# Design review: a minibinder against a pRiA4b Orf3-like domain

The starting design was a 70-residue helical minibinder set against a loop-rich face of a bacterial plasmid pRiA4b Orf3-like domain-containing protein. All structures and outcomes here are computed predictions, with no experimental check.

Target sequence: MKTFIFRTKLLSDKKVAREIEVLENTNLYKLAGAIVDAYDFDFDHCFGFFSKITDGLCFDSERKYELFTDIPDVEQTGAGSVEKTKIGGVWRAAGDKMLFLFDYGDDWRFVVELVGFGEKRQRTKYPRLLKKVGIAPPQYEEVGEEENM

Starting binder: MESKELEKAIIKLKLAERKVRELKQKGYSKKTLFLILELSFRKEMEKIKNPDDRKEFKKIFKKIFKAIRR

Predicted complex (target, then binder):
Amino acid sequence: MKTFIFRTKLLSDKKVAREIEVLENTNLYKLAGAIVDAYDFDFDHCFGFFSKITDGLCFDSERKYELFTDIPDVEQTGAGSVEKTKIGGVWRAAGDKMLFLFDYGDDWRFVVELVGFGEKRQRTKYPRLLKKVGIAPPQYEEVGEEENM
Amino acid sequence: MESKELEKAIIKLKLAERKVRELKQKGYSKKTLFLILELSFRKEMEKIKNPDDRKEFKKIFKKIFKAIRR
């Protein structure tokens, strides 16, 4: 079975990076979870993958995939389903990139680049963290900054 | 007119906050509560065209999130 190797970088600080190997049949929901876990964040927010790689408005991306695209009483955004979309339908060749936006309020942004392919290893758990560069920032501000001096 | 888009978005977000607080009392998980609020934010943010109003709406949203997250 083929694997995909992704390099993820914080848009705000590209020195903080993670490389993750996932199976080729991985959907975007599982990829999102793997990225969030690689930065030691809790997987507790909405997210999407967007073709516009920007620190500004990305919701008008031509290609976009978001969580909860078919919820009743919510206006459709035109985004594809992260659960029904496999990574091979989004990244086709090494060098292809997408923006991963996690937490629509705190606006955590990652550039997710396909850097290559591998072969599934026996007795190996996937997703697999291949490389960890830099210290991930805390997901949430420390309590003392808002309550005390 | 820019303020009217922001005012409409704030009203919608506060209605979602009210619903989320009711669901919290019913024992729904914090993750479910956050997802409802973030979806409301996502839909309304798309409608706000003024960048300064978007920044203000984001600040209001973050305050509500911190209160629910507690």

The binder's second helix made most of the interface. Its F34 and L35 lay against target H45, and its E38 hydrogen-bonded to that histidine and to the backbone of target C46 and Y104. Further along, binder R42 formed a salt bridge with target E66. From the third helix, binder F61, F65 and R69 touched target G105, H45 and Y140, respectively.

Each mutant was built on and compared with the baseline, the best design up to that point. Residues belong to the binder unless identified as the target's.

## L35M and F61L

L35M with F61L was predicted to be a wash. M35 kept the leucine's contacts with target H45, C46 and F68 and added target D44, while L61 lost steady contact with target G105. Gains and losses may have cancelled, and neither mutation was kept.

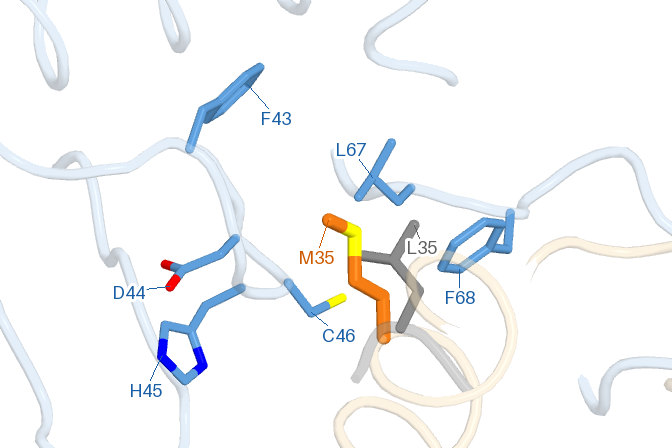
L35M near target H45, C46 and F68, with the old side chain gray, the new one orange and target residues blue. The close-ups each come from a single predicted structure, whose polar contacts are dashed; a bond that most other predictions lack is treated as absent in the text.

## F61L

On its own, F61L seemed unfavorable to predicted binding and was dropped. The phenylalanine had rested on target G105, whereas leucine only grazed target Y104 and G105. Glycine leaves backbone exposed, which a flat ring may have covered better in this baseline. The result also suggests that L35M had compensated in the previous mutant.

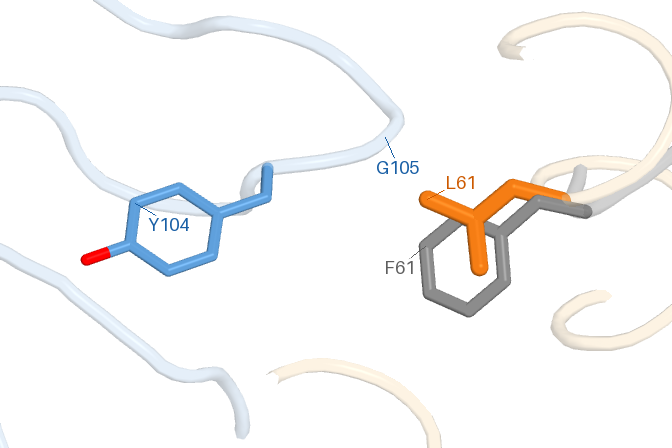
F61L beside target Y104 and G105.

## L35S

L35S weakened the modelled interaction and was not kept. Serine touched target T69 but gave up target H45, C46 and F68, probably because it was too small and polar to cover that patch.

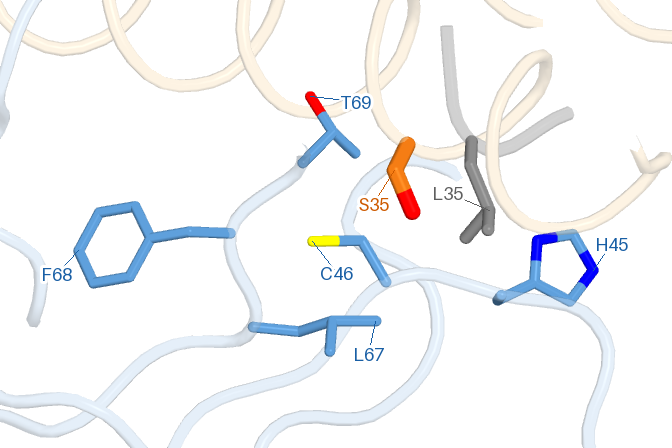
L35S with target H45, C46, F68 and T69.

## K31M, F34L, E46M and F65Y

The predicted affinity of the K31M, F34L, E46M and F65Y mutant came out behind the baseline, which stayed in place. M31 and L34 had looser contact with target D44 and H45, respectively, and M46 only brushed target F59. Y65 left target H45 to hydrogen-bond with target D103. Thinner packing around the histidine is a plausible cause, though no mutation was isolated.

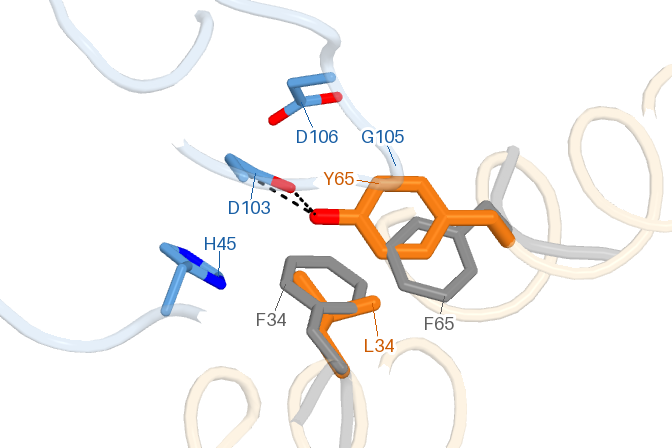
F65Y and F34L near target H45, D103 and G105, with the old binder laid onto the new pose.

## F34Y

With F34Y, predicted binding went up sharply, and this mutant became the baseline. The local contacts do not explain the gain: phenylalanine had leaned on target H45, while tyrosine scarcely reached target D44. Elsewhere, R69 gained a salt bridge to target D44, K62 met target G105 and E46 met target F59, so the benefit may have been indirect.

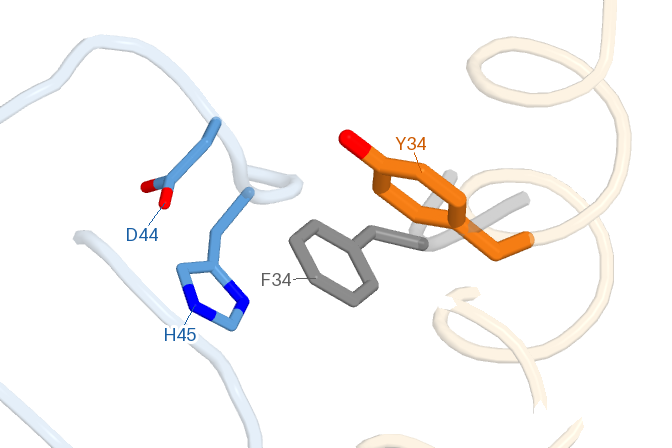
F34Y beside target D44 and H45.

## E38K and K43R

For E38K with K43R, the prediction was severe impairment. The binder could not be placed reliably, and the pair was discarded. E38 had hydrogen-bonded to target H45 and the backbone of target C46 and Y104, while K43 had lain against target E75 and T77. Lysine cannot accept hydrogen bonds as a carboxylate does, making E38K the likelier cause, although K43R was not tested separately.

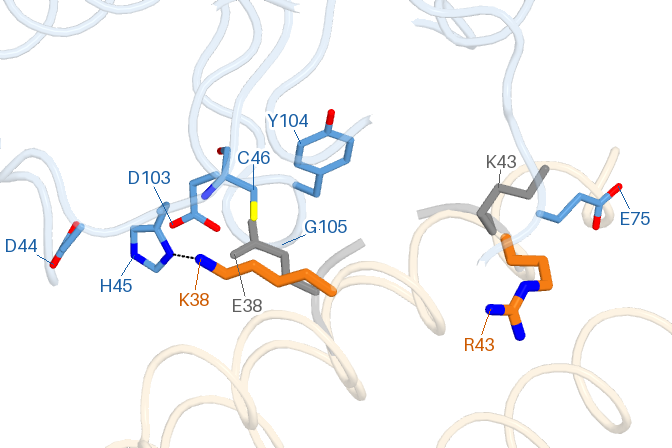
E38K and K43R with target H45, C46, E75 and Y104.

## R42I, K62N, K66R and R69K

Placed in the baseline, R42I, K62N, K66R and R69K appeared highly unfavorable to computed binding. No dependable bound arrangement emerged, and none was kept. R42 had lain among target F59, T77 and Y104 while pairing with target E66, and K62 and R69 had paired with target D106 and D44. K66 had been peripheral. Removing the charges at 42 and 62 plausibly hurt on this acidic surface, but the blame cannot be divided.

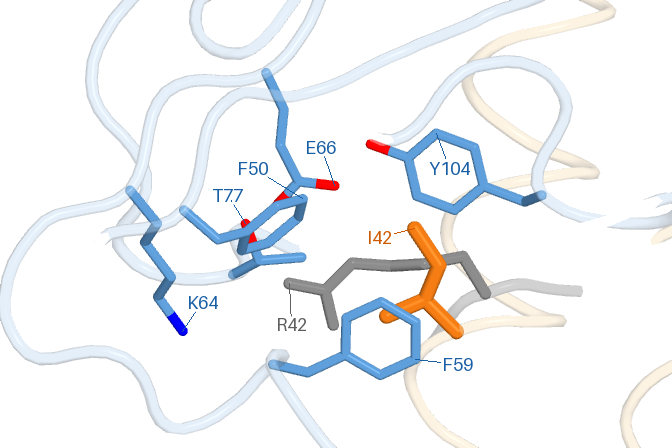
R42I among target F59, E66, T77 and Y104.

## R69E

The thing to know about R69E is that it greatly weakened the predicted interaction. Arginine had made a salt bridge with target D44 and a hydrogen bond with target Y140. Glutamate held no lasting contact, probably because the nearby acidic residues repelled it. R69 stayed.

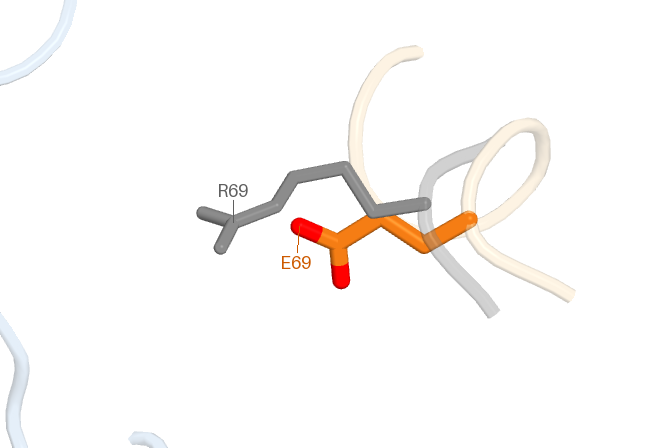
R69E with the old binder laid onto the new pose and no target residue close enough to draw.

## L35Y and F65Q

The L35Y and F65Q mutant came out ahead in predicted affinity and became the baseline. Y35 retained target H45 and F68 and exchanged target C46 for target L67. Q65 gave up the phenylalanine's contact with target H45 and hydrogen-bonded to target D103. The binder also shifted, bringing K31 onto target D44 and Y34 onto target H45. An aromatic ring may suit the patch under position 35, but the mutations shared the credit.

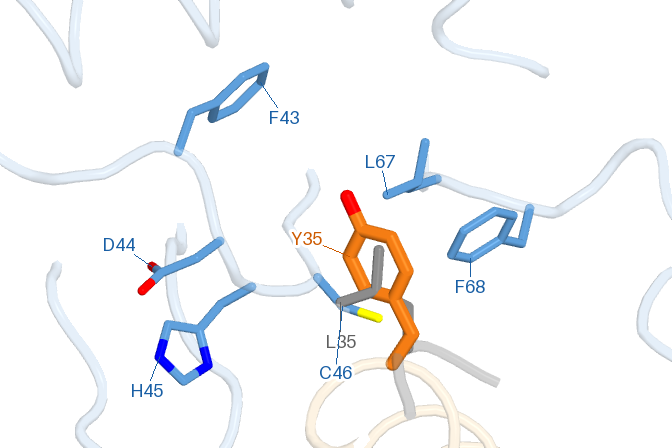
L35Y near target H45, L67 and F68.

## K31E, R42K, M45W and K66R

With K31E, R42K, M45W and K66R, expected binding fell steeply. The binder's placement became uncertain, and the set was dropped. K31E put a negative charge where lysine had touched target D44, and R42K removed the guanidinium group that had engaged target E66. M45W added bulk where methionine had met target F59, while K66 had hardly made contact. Any of the first three could have disrupted the interface.

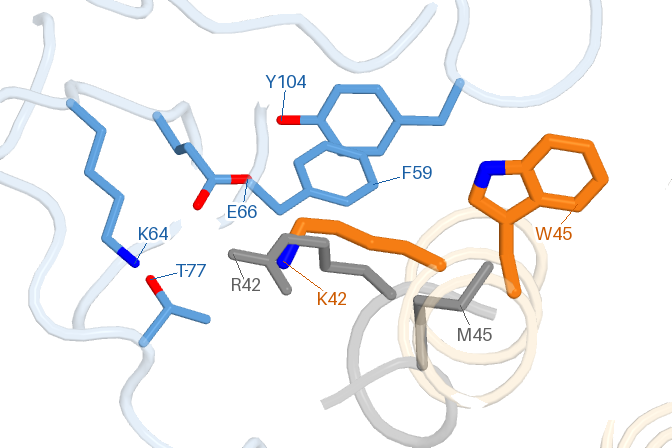
R42K and M45W with target F59, E66 and Y104.

## K31V and Q65N

K31V with Q65N was a predicted impairment and was not adopted. Valine still touched target D44 but lost the lysine's hydrogen bond to the backbone of target F43. Asparagine, a methylene shorter than glutamine, no longer hydrogen-bonded to target D103. Either loss could have contributed, as could the departure of K58 from target Y104 and G105.

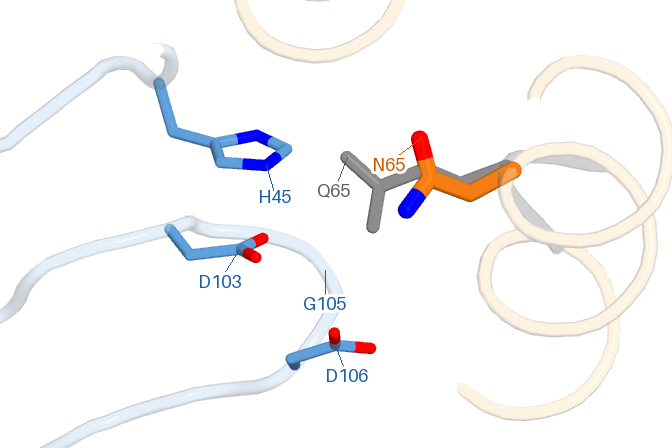
Q65N near target H45, D103, G105 and D106.

## Y35M

Y35M seemed unfavorable to modelled binding, so tyrosine stayed. Methionine picked up target D44 and C46 but lost target L67, while Y34 came off target H45 and K58 off target Y104 and G105. New contacts elsewhere with target D73 did not make up the difference. The ring at 35 may have helped seat the whole binder.

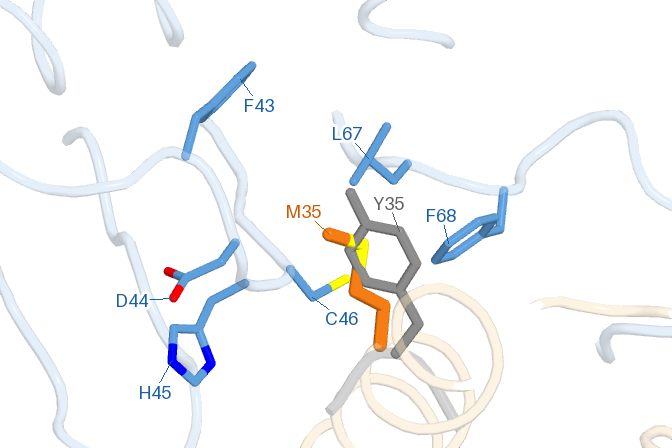
Y35M among target D44, H45, C46, L67 and F68.

## K43Q, E46M, K59E and Q65L

Together, K43Q, E46M, K59E and Q65L strengthened the predicted interaction, and all were carried forward. Q43 hydrogen-bonded to the backbone of target E75, where lysine had lacked a steady partner. M46 traded a salt bridge with target K64 for packing against target L57, F59 and D60. Position 59 stayed off the interface, and L65 lost the hydrogen bond to target D103.

The new contacts on the second helix probably outweighed these losses. However, no mutation was isolated, and E46M had also appeared in an earlier mutant that fell behind.

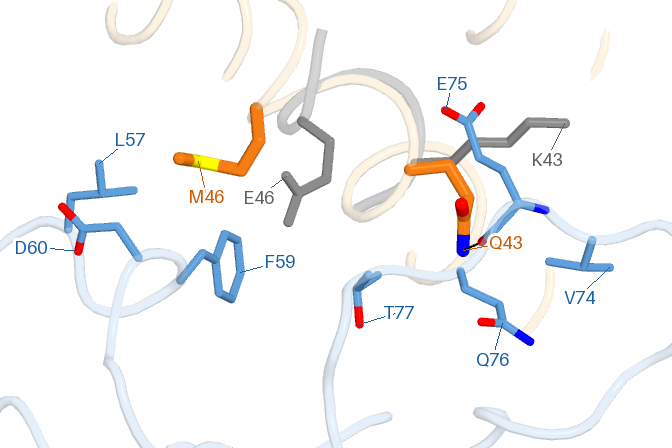
E46M and K43Q with target L57, F59, D60 and E75.

## K14G

The predicted affinity of K14G came out about even with the baseline, and it was not kept. Neither residue at this first-helix position had steady target contact, and glycine's tendency to loosen helices carried no evident cost.

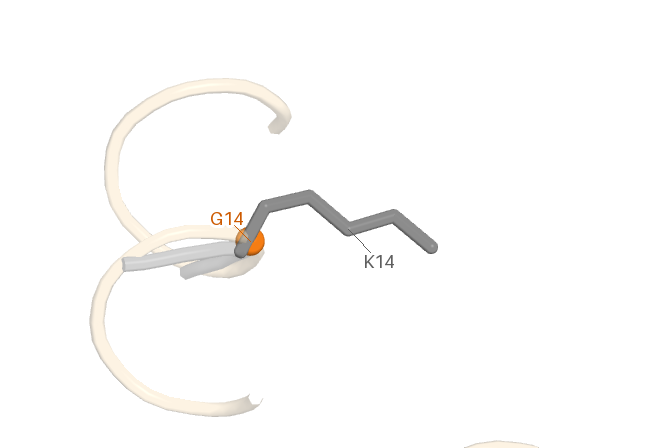
K14G, with no target residue close enough to draw.

## F61L in the later baseline

With F61L in this baseline, computed binding stayed about where it was, and F61 was retained. Leucine lost target Y104 but this time remained against target G105, which may explain why a previously harmful mutation was tolerated.

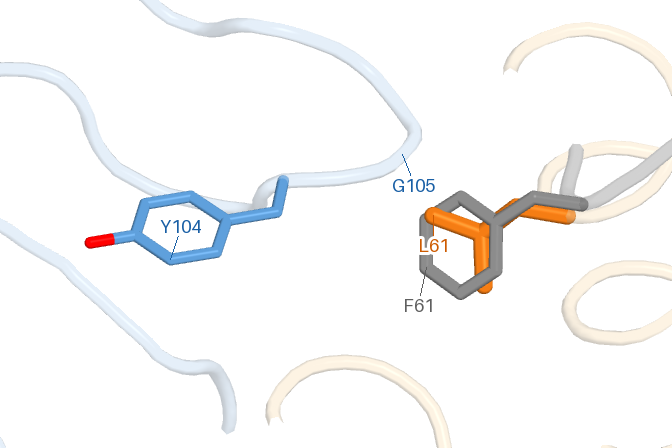
F61L next to target Y104 and G105.

## K62R

K62R was a probable wash in the predictions and was not adopted. Both long, positive side chains rested on target G105, and arginine found no additional partner.

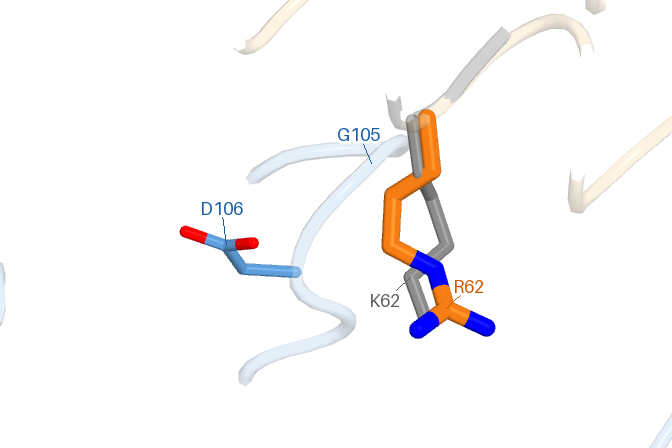
K62R beside target G105 and D106.

## E38L and K58Y

E38L with K58Y appeared strongly unfavorable to predicted binding, left no trustworthy placement and was discarded. Leucine could not supply the glutamate's hydrogen bonds to target H45, C46 and Y104. Tyrosine removed the charge with which K58 had paired with target D107. Either loss could have been responsible.

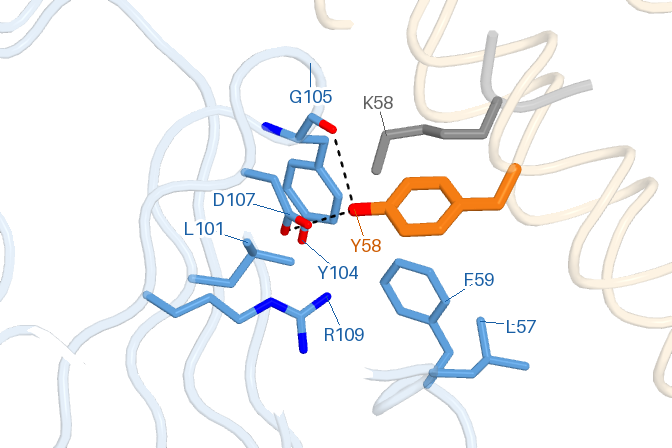
K58Y near target Y104, G105, D107 and R109.

## The resulting design

The best design carried F34Y, L35Y, K43Q, E46M, K59E and F65L, the last by way of glutamine. It was predicted to bind far better than the start, with a confidently modelled interface.

Final binder: MESKELEKAIIKLKLAERKVRELKQKGYSKKTLYYILELSFRQEMMKIKNPDDRKEFKEIFKKILKAIRR

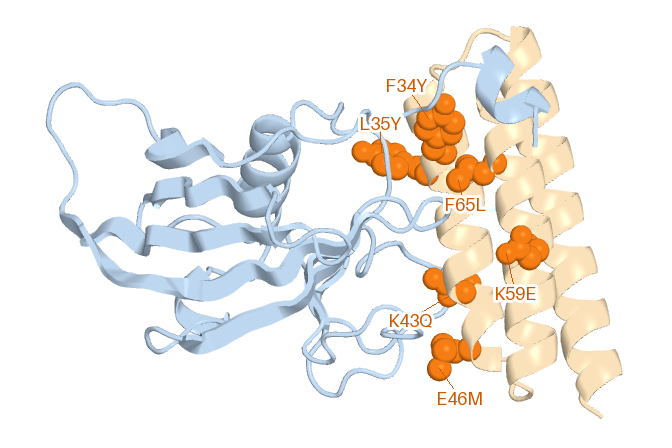
The whole final complex, with the target pale blue, the binder pale orange and side chains that differ from the start as orange spheres.

## What this target wants from a binder

The predictions favored tyrosines at binder positions 34 and 35, over target D44, H45, L67 and F68. Single mutations supported both: tyrosine beat phenylalanine at 34 and methionine at 35. They also favored keeping E38 for its hydrogen bonds and R42 for its packing and its salt bridge to target E66. Every mutant that altered either fared far worse, though each carried other mutations.

Along this acidic face, the favored design kept positive side chains at 31, 58, 62 and 69, with the most direct evidence at 69. It placed nonpolar F41, M45 and M46 over target F59 and a hydrogen-bonding Q43 by target E75, although none of these was tested alone. Phenylalanine was the safer choice at 61, while position 65 showed no clear preference.

The predictions argued against a small polar residue at 35 and an acidic one at 69, and, more tentatively, against any replacement of E38 or R42.